Nanobody variants against a HigA family addiction module antidote protein from Mycobacteriales

Target sequence: MATSGTREPIHPGFVLRTEFLEPLGITAYALGRAIGVDLRRVYAIVKEERTISVDTGLRLSRALGVDQMYWINLQARYDAQVAAEELTDELNSIECLIAK

Starting nanobody, numbered sequentially along the chain: QVQLVEYGGGSVQAGGYLRLSCVASGSVSGLIRIGWYRQAPGKERELVASILSSGRTIYADSVKGRFTISRDNAKNTVYLQMNSLKPEDTAVYYCAALSSSGGLYYYWGQGTQVTVSS

In silico complex, binder last:
């Protein structure tokens, strides 16, 4: 059964950790070295505490062999969902300017 | 919102093979990736294989060379061909999808038992 509207959207860091790093046996340390990103930043992403920046997303896509927009798109979808849920009333008050 | 139904589980002897299928329905246009997880008694659920919307595949080290994931987009179905099965592959196998339909969430099937006897 689908969860209620109280469940949290999947952070891109969860996807990175559980679908790439863990199954492939790649440590956060090894990843940071491979992509030239500070280990603390990589660890924070993996712990779902930090945004994947565009720069980091491009580096991750290269290292993990996915489309260059893969991480950028996941982060954008996550951010939009979090923001939309926080702004629901405000967004609902905006009338569409393109009407018949 | 995506519904997933697994088929094809069962019992086989070591060295045997099985083919699992996962049929996705509902709002499938938002699928980002779909794949298979497994959970053996007393162990944590682990990724087995996944296929991204681009067609890129990812395999856990424990199944590389033995398992193959594939997709039939026309049928919204993902397959897991499991060859050279070992007793260690015994688990409940779950189909799971990451989808943006109705929110960015994982959606899970009910699971299908795979038992490999020596």
């Amino acid at each position: 059964m689908a969860t209620s509207g109280t469940r949290e959207p999947i952070h891109p860091g969860f996807v990175l950790r559980t679908e790439f790093l863990e199954p492939l046996g790649i440590t956060a340390y090894a990843l940071g070295r491979a992509i030239g990103v500070d280990l603390r930043r990589v660890y924070a992403i993996v712990k779902e505490e930090r945004t994947i920046s565009v720069d980091t997303g491009l580096r991750l896509s290269r290292a993990l062999g996915v489309d260059q927009m893969y991480w950028i798109n996941l982060q954008a979808r996550y951010d939009a969902q979090v923001a939309a849920e926080e702004l629901t009333d405000e967004l609902n008050s905006i009338e569409c300017l393109i009407a018949k | 919102q995506v519904q997933l139904v697994e088929y094809g589980g069962g019992s086989v002897q070591a060295g045997g093979y099985l083919r699992l299928s996962c049929v996705a329905s509902g709002s499938v246009s938002g699928l980002i990736r779909i794949g298979w997880y497994r959970q053996a008694p007393g162990k944590e659920r682990e990724l087995v294989a996944s296929i991204l919307s681009s067609g890129r595949t990812i395999y856990a080290d424990s199944v590389k060379g033995r398992f193959t994931i594939s997709r039939d987009n026309a049928k919204n179905t993902v397959y897991l061909q499991m060859n050279s099965l070992k007793p260690e592959d015994t688990a409940v196998y779950y189909c799971a999808a990451l989808s943006s339909s109705g929110g960015l969430y994982y959606y899970w099937g009910q699971g299908t038992q795979v038992t490999v006897s020596s």

All structures and changes in binding described here are computed predictions, not measurements.

1. The first variant is R56A/L104F/Y105S. Binder R56, in CDR2, hydrogen-bonds to the backbone of target G65. In CDR3, L104 lies against target I10, R77 and Y78, and its backbone bonds to I10 and Q81. Its neighbour Y105 covers target R7, E8 and P9 and hydrogen-bonds to R7 and Q81. Predicted affinity shows a large decline from the running best, here the starting design. The variant has no reliable docked position, and the loss cannot be assigned to any one substitution.

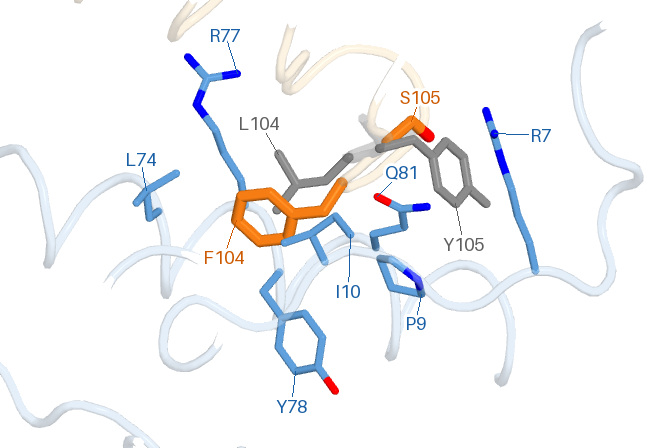
L104F/Y105S laid onto the earlier design's pose, with old side chains gray, new ones orange, and target residues, including R7, I10, R77 and Q81, blue. In every panel, a dashed line is a polar contact in that particular model; only those that persist from model to model count as bonds in the text.

2. L104F/Y105S repeats the two CDR3 substitutions, at the residues that span target R7 to I10 and reach Q81, while keeping binder R56. The binder ends up binding much worse in the prediction, again without a dependable pose. The CDR3 pair is therefore damaging even without R56A. The starting design remains the running best.

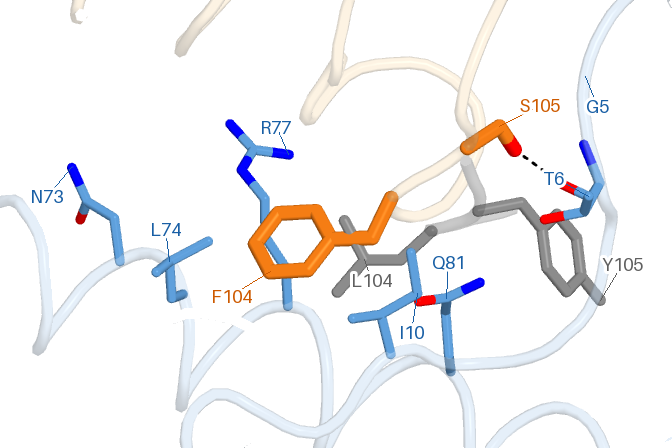
L104F/Y105S near target I10, L74, R77 and Q81.

3. I32Y/R56S alters a CDR1 isoleucine that rests on target L74 and the arginine that bonds to target G65. Put simply, the binder is expected to stick about as tightly as before, and neither substitution is kept. Y32 touches target N73 as well as L74, while S56 only grazes G65. Binder L52 trades target Y70 for F20, and L98 picks up target V15. The arginine's hydrogen bond seems dispensable, although the new contacts may be making up for it.

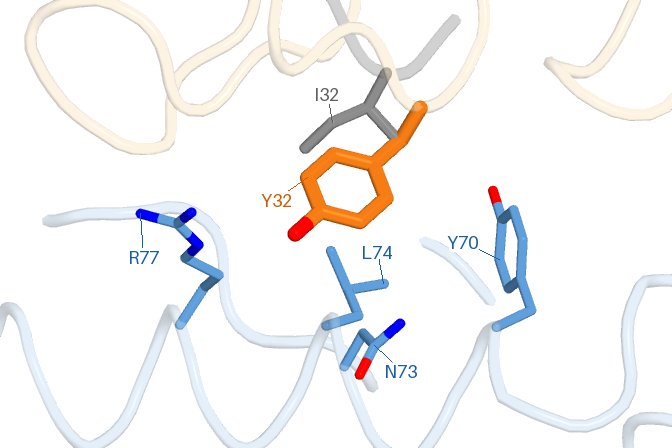
I32Y beside target Y70, N73, L74 and R77.

4. R33N/Y59N/L104I changes all three CDRs. Binder R33 forms a salt bridge with target E19, Y59 only brushes target P23 and L24, and L104 lies against target I10, R77 and Y78. Compared with the running best, this variant's predicted binding is judged better, and all three substitutions are carried forward. N33 hydrogen-bonds to target Y70, and N59 stays at the margin. I104 contacts target I10, L74 and R77, keeping the backbone bond to Q81 but not the one to I10. Among other shifts, binder S54 gains a bond to the backbone of target G65. No single substitution can take the credit, but the design evidently manages without the salt bridge.

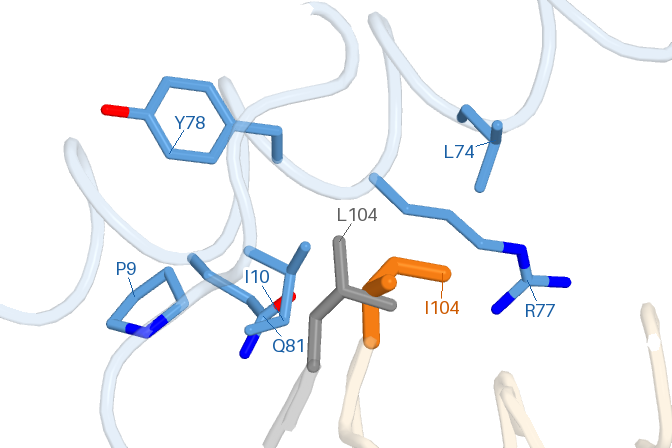
L104I among target I10, L74, R77, Y78 and Q81.

5. N33S shortens the CDR1 residue that hydrogen-bonds to target Y70. Modelled binding rises, and this variant becomes the running best. S33 has no consistent partner in this model, and the contacts of binder L52 with target F20 and of S54 with target G65 disappear. Binder I104, however, regains its backbone bond with target I10. A small residue at 33 may let the binder seat more comfortably, though the contacts alone do not explain the gain.

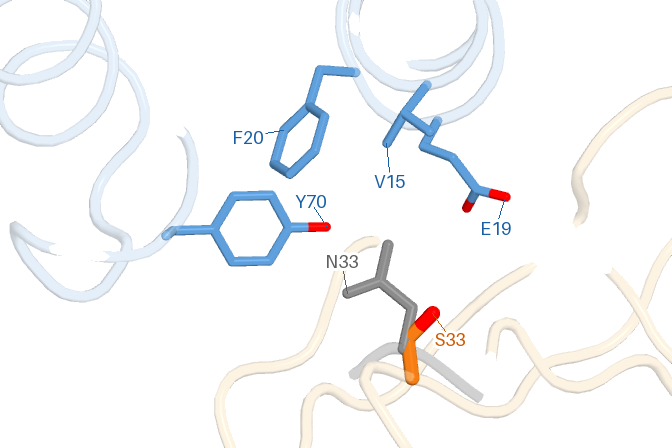
N33S near target V15, E19, F20 and Y70.

6. R56A/I104F removes the side chain that bonds to target G65 and puts a ring in place of the isoleucine lying on target L74 and R77. Computed affinity falls far below that of the running best, and no credible pose emerges. Since position 56 accepted serine in variant 3, suspicion falls on the phenylalanine, but this pair does not isolate it.

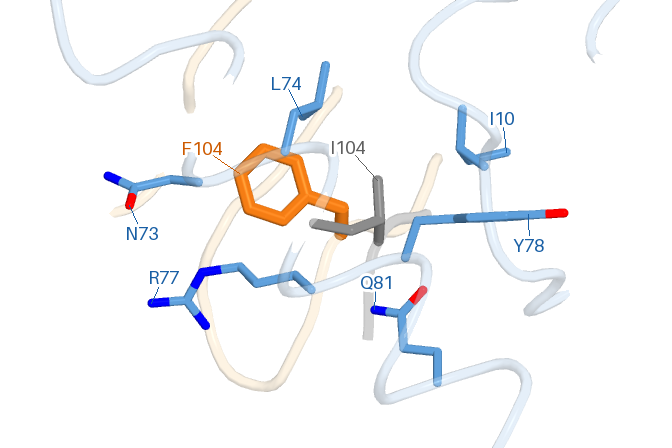
I104F near target I10, L74, R77 and Q81.

7. Y105F removes only the hydroxyl from a CDR3 tyrosine that lies along target R7, E8 and P9 and hydrogen-bonds to Q81. The binder is predicted to end up binding much worse. F105 loses all of those contacts and makes just a glancing one with target I10, while binder I104 gains some packing there. The hydroxyl probably anchors the ring, so that an aromatic side chain alone cannot hold this spot.

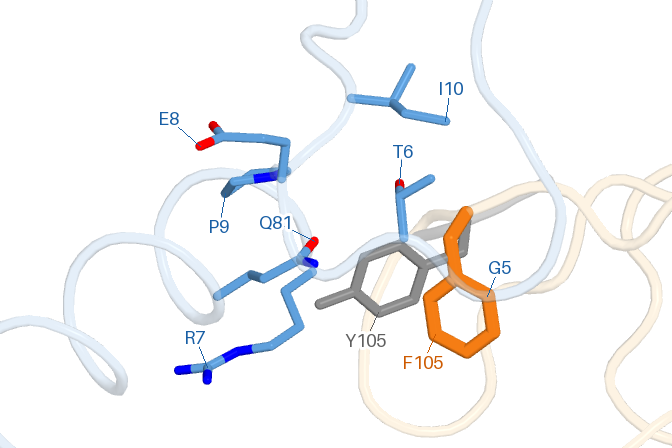
Y105F with target R7, E8, P9, I10 and Q81.

8. I104F is now made alone, at the residue that rests on target L74 and R77 and bonds through its backbone to I10 and Q81. In short, the binder is expected to stick far less tightly. It has no trustworthy pose, so this substitution would suffice to account for the loss in variant 6. Leucine and isoleucine both fit here, which suggests that the wider, rigid ring crowds the site and displaces the backbone from its partners.

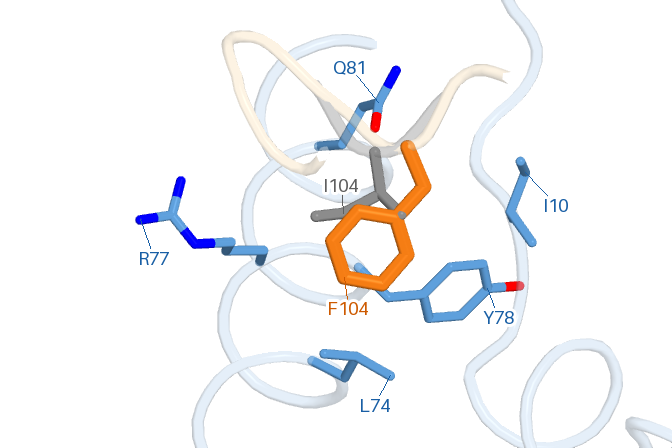
I104F among target I10, L74, R77, Y78 and Q81.

9. Y106H replaces a CDR3 tyrosine that lies against target I10, F14 and E19 and hydrogen-bonds to E19. Against the running best, its predicted binding is judged far worse, and the model cannot place the binder with confidence. Histidine is shorter and more polar, so it probably neither covers the two hydrophobic residues as well nor reaches the glutamate as tyrosine does.

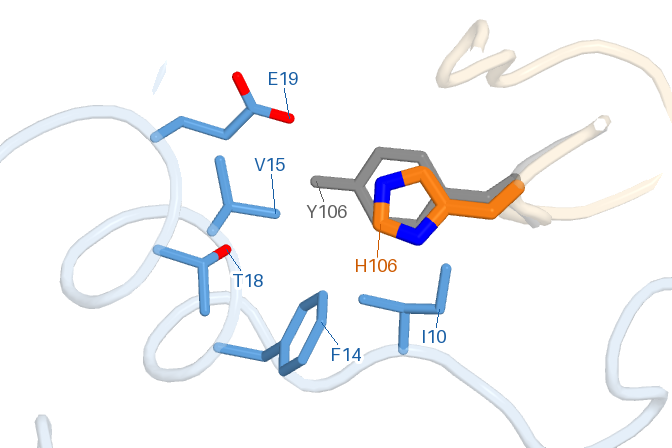
Y106H beside target I10, F14, V15, T18 and E19.

10. I58Y enlarges a CDR2 residue that sits on target F20 and L24. Computed binding drops sharply. Y58 touches target P23 instead, and the binder shifts on the target. Binder framework residues Y37 and L47 lose their contacts with target E19, and I32 leaves target Y70 for V15. New contacts from binder L98 and S100 do not compensate. Tyrosine is likely too bulky for the hydrophobic patch that isoleucine occupies.

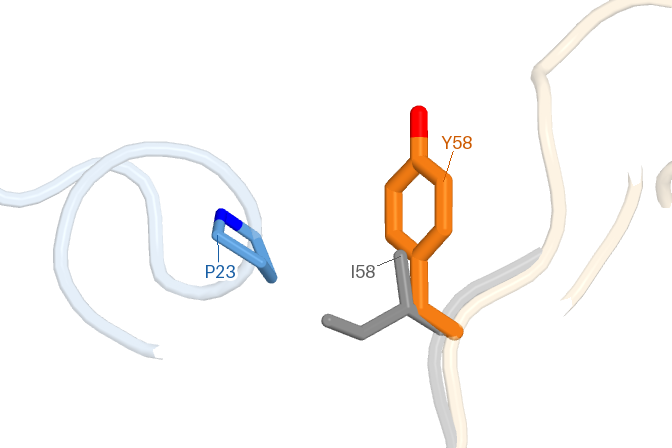
I58Y near target P23, with the old binder laid onto the new pose.

11. Y105D puts a short acid in place of the tyrosine that runs along target R7 to P9 and bonds to Q81. Predicted affinity shows a steep decline from the running best, with no settled pose. Aspartate might seem a partner for target R7, but it lacks the tyrosine's reach and flat surface, and target E8 could repel it. Together with Y105F, this suggests that the position needs both ring and hydroxyl.

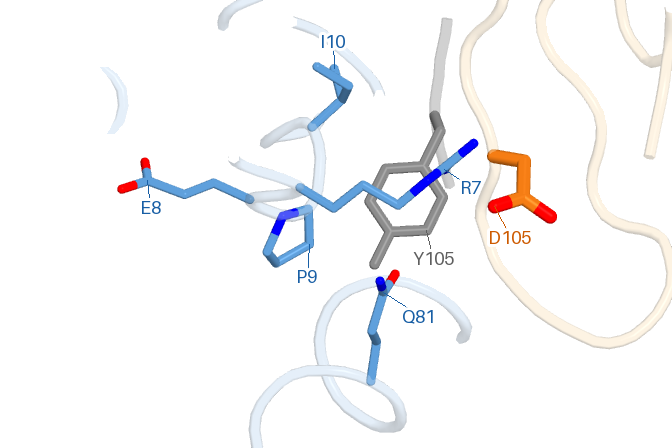
Y105D laid onto the earlier design's pose, near target R7, E8, P9 and Q81.

12. R56A/I104F/Y105Q changes the binder residues that contact target G65, target L74 and R77, and target R7 to P9 and Q81, respectively. The binder ends up binding much worse in the model, and its placement is unreliable. I104F does this unaided, so the result says little about alanine at 56 or glutamine at 105, except that they do not rescue it.

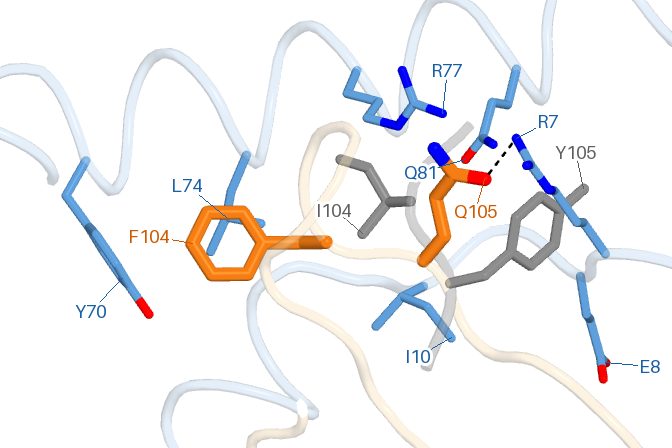
I104F/Y105Q near target R7, E8, I10, L74, R77 and Q81.

13. S50T/L52I/S100I introduces three beta-branched side chains. In CDR2, S50 is only just in contact with target E19, and L52 lies on target V66 and Y70. In CDR3, S100 touches target R77. Simply put, the binder is predicted to stick far less tightly. T50 remains marginal, I52 exchanges target Y70 for F20, and I100 keeps touching R77 and adds a backbone bond to it. Binder I104 gains packing on target I10 and Y78 but loses its backbone bond with I10, while S54 bonds to target G65 again. These mixed changes do not explain so large a loss or identify the substitution responsible.

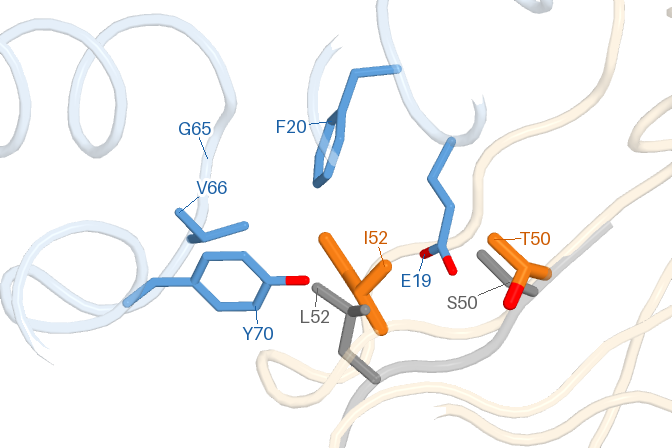
S50T/L52I near target E19, F20, V66 and Y70.

14. R56L/S100D replaces the arginine bonded to target G65 and the serine touching target R77. Set against the running best, predicted binding is judged better, and both substitutions are carried forward. D100 forms a salt bridge with R77, while L56 only skims target L64, G65 and V66. Binder I104 loses its backbone bond with target I10, so that bond is apparently not essential. The new charge pair is the most plausible source of the gain, though neither substitution is tested alone.

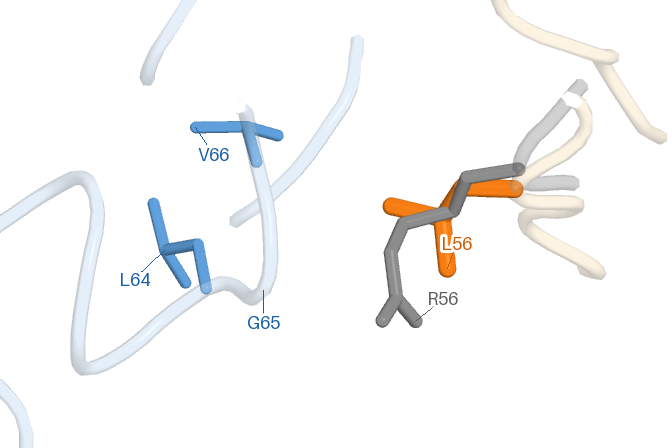
R56L beside target L64, G65 and V66.

15. Y106K puts a flexible, positively charged side chain in place of the tyrosine that contacts target I10, F14 and E19. Modelled binding drops a long way, and no convincing pose is found. Lysine could in principle pair with E19, but it offers no ring to I10 and F14. Opposite charge alone seems a poor replacement for the tyrosine's fit.

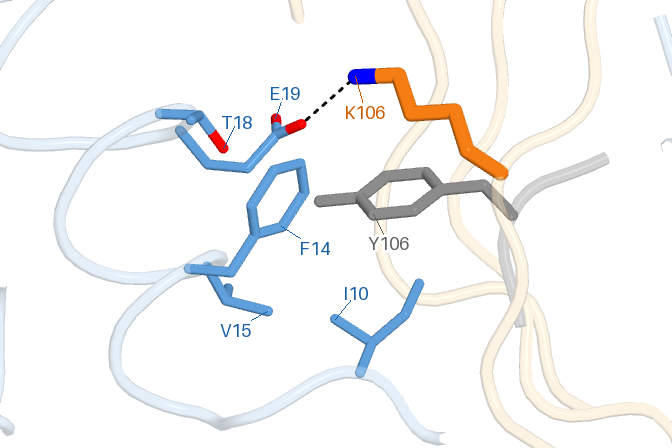
Y106K with target I10, F14, V15, T18 and E19.

16. L98N/D100W alters two CDR3 residues, the leucine resting on target V15 and the aspartate paired with target R77. Computed affinity shows a large decline from the running best, and the binder's position is uncertain. Asparagine makes a hydrophobic contact polar, while tryptophan removes the charge pair and adds bulk. Either could be responsible.

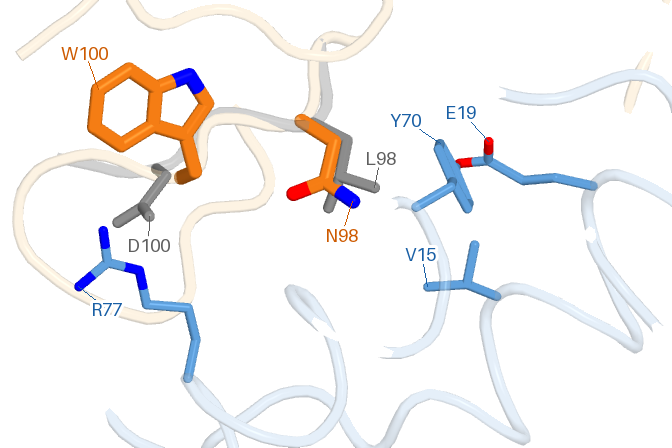
L98N/D100W laid onto the earlier design's pose, near target V15, E19, Y70 and R77.

17. Y106W puts a larger aromatic in place of the tyrosine that lies on target I10 and F14 and hydrogen-bonds to E19. The binder is expected to end up binding much worse. W106 still touches all three residues, but the hydrogen bond is gone. Considering histidine and lysine as well, the site appears to need a ring that covers the hydrophobic residues together with a donor placed where the tyrosine hydroxyl sits.

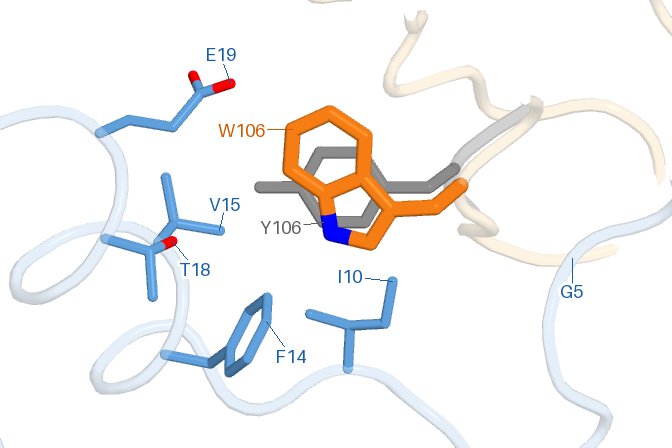
Y106W beside target I10, F14, V15, T18 and E19.

The best design overall is variant 14, which differs from the start by R33S/R56L/Y59N/S100D/L104I. It is predicted to bind far better than the starting nanobody, and its interface is modelled with confidence.

Final sequence: QVQLVEYGGGSVQAGGYLRLSCVASGSVSGLISIGWYRQAPGKERELVASILSSGLTINADSVKGRFTISRDNAKNTVYLQMNSLKPEDTAVYYCAALSDSGGIYYYWGQGTQVTVSS

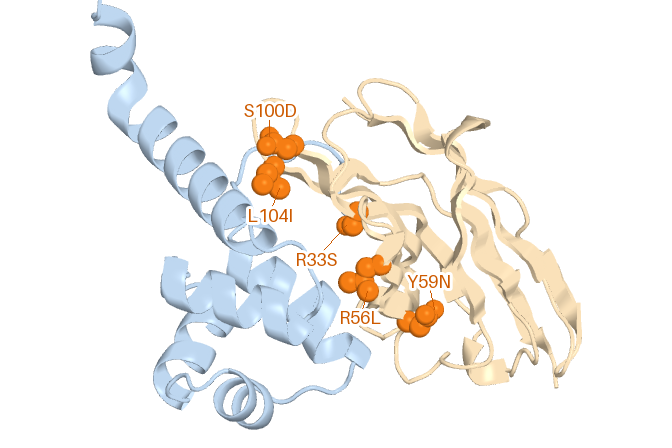
The whole final complex, with the target pale blue, the binder pale orange and the side chains that differ from the start as orange spheres.

The predictions favor a binder whose CDR3 carries much of the interface. They call for tyrosine at 105, lying on target T6 and R7 and bonding to Q81, and tyrosine at 106, covering target I10 and F14 and bonding to E19. Position 104 suits an aliphatic residue such as isoleucine against target L74 and R77. Aspartate at 100, facing target R77, and leucine at 98, on target V15, are also favored, though both are changed only in combinations.

Outside CDR3, the models prefer a compact hydrophobic residue at 58, on target F20 and L24, and serine over asparagine at 33. In the final model, binder S33 and Y37 both hydrogen-bond to target E19, while I32 and L52 rest on target Y70. Binder framework residues L47, A60 and D61 meet target P23. Position 56 appears tolerant. The substitutions to avoid, on these predictions, are phenylalanine at 104, tyrosine at 58, and replacements for either tyrosine at 105 or 106, even by another aromatic.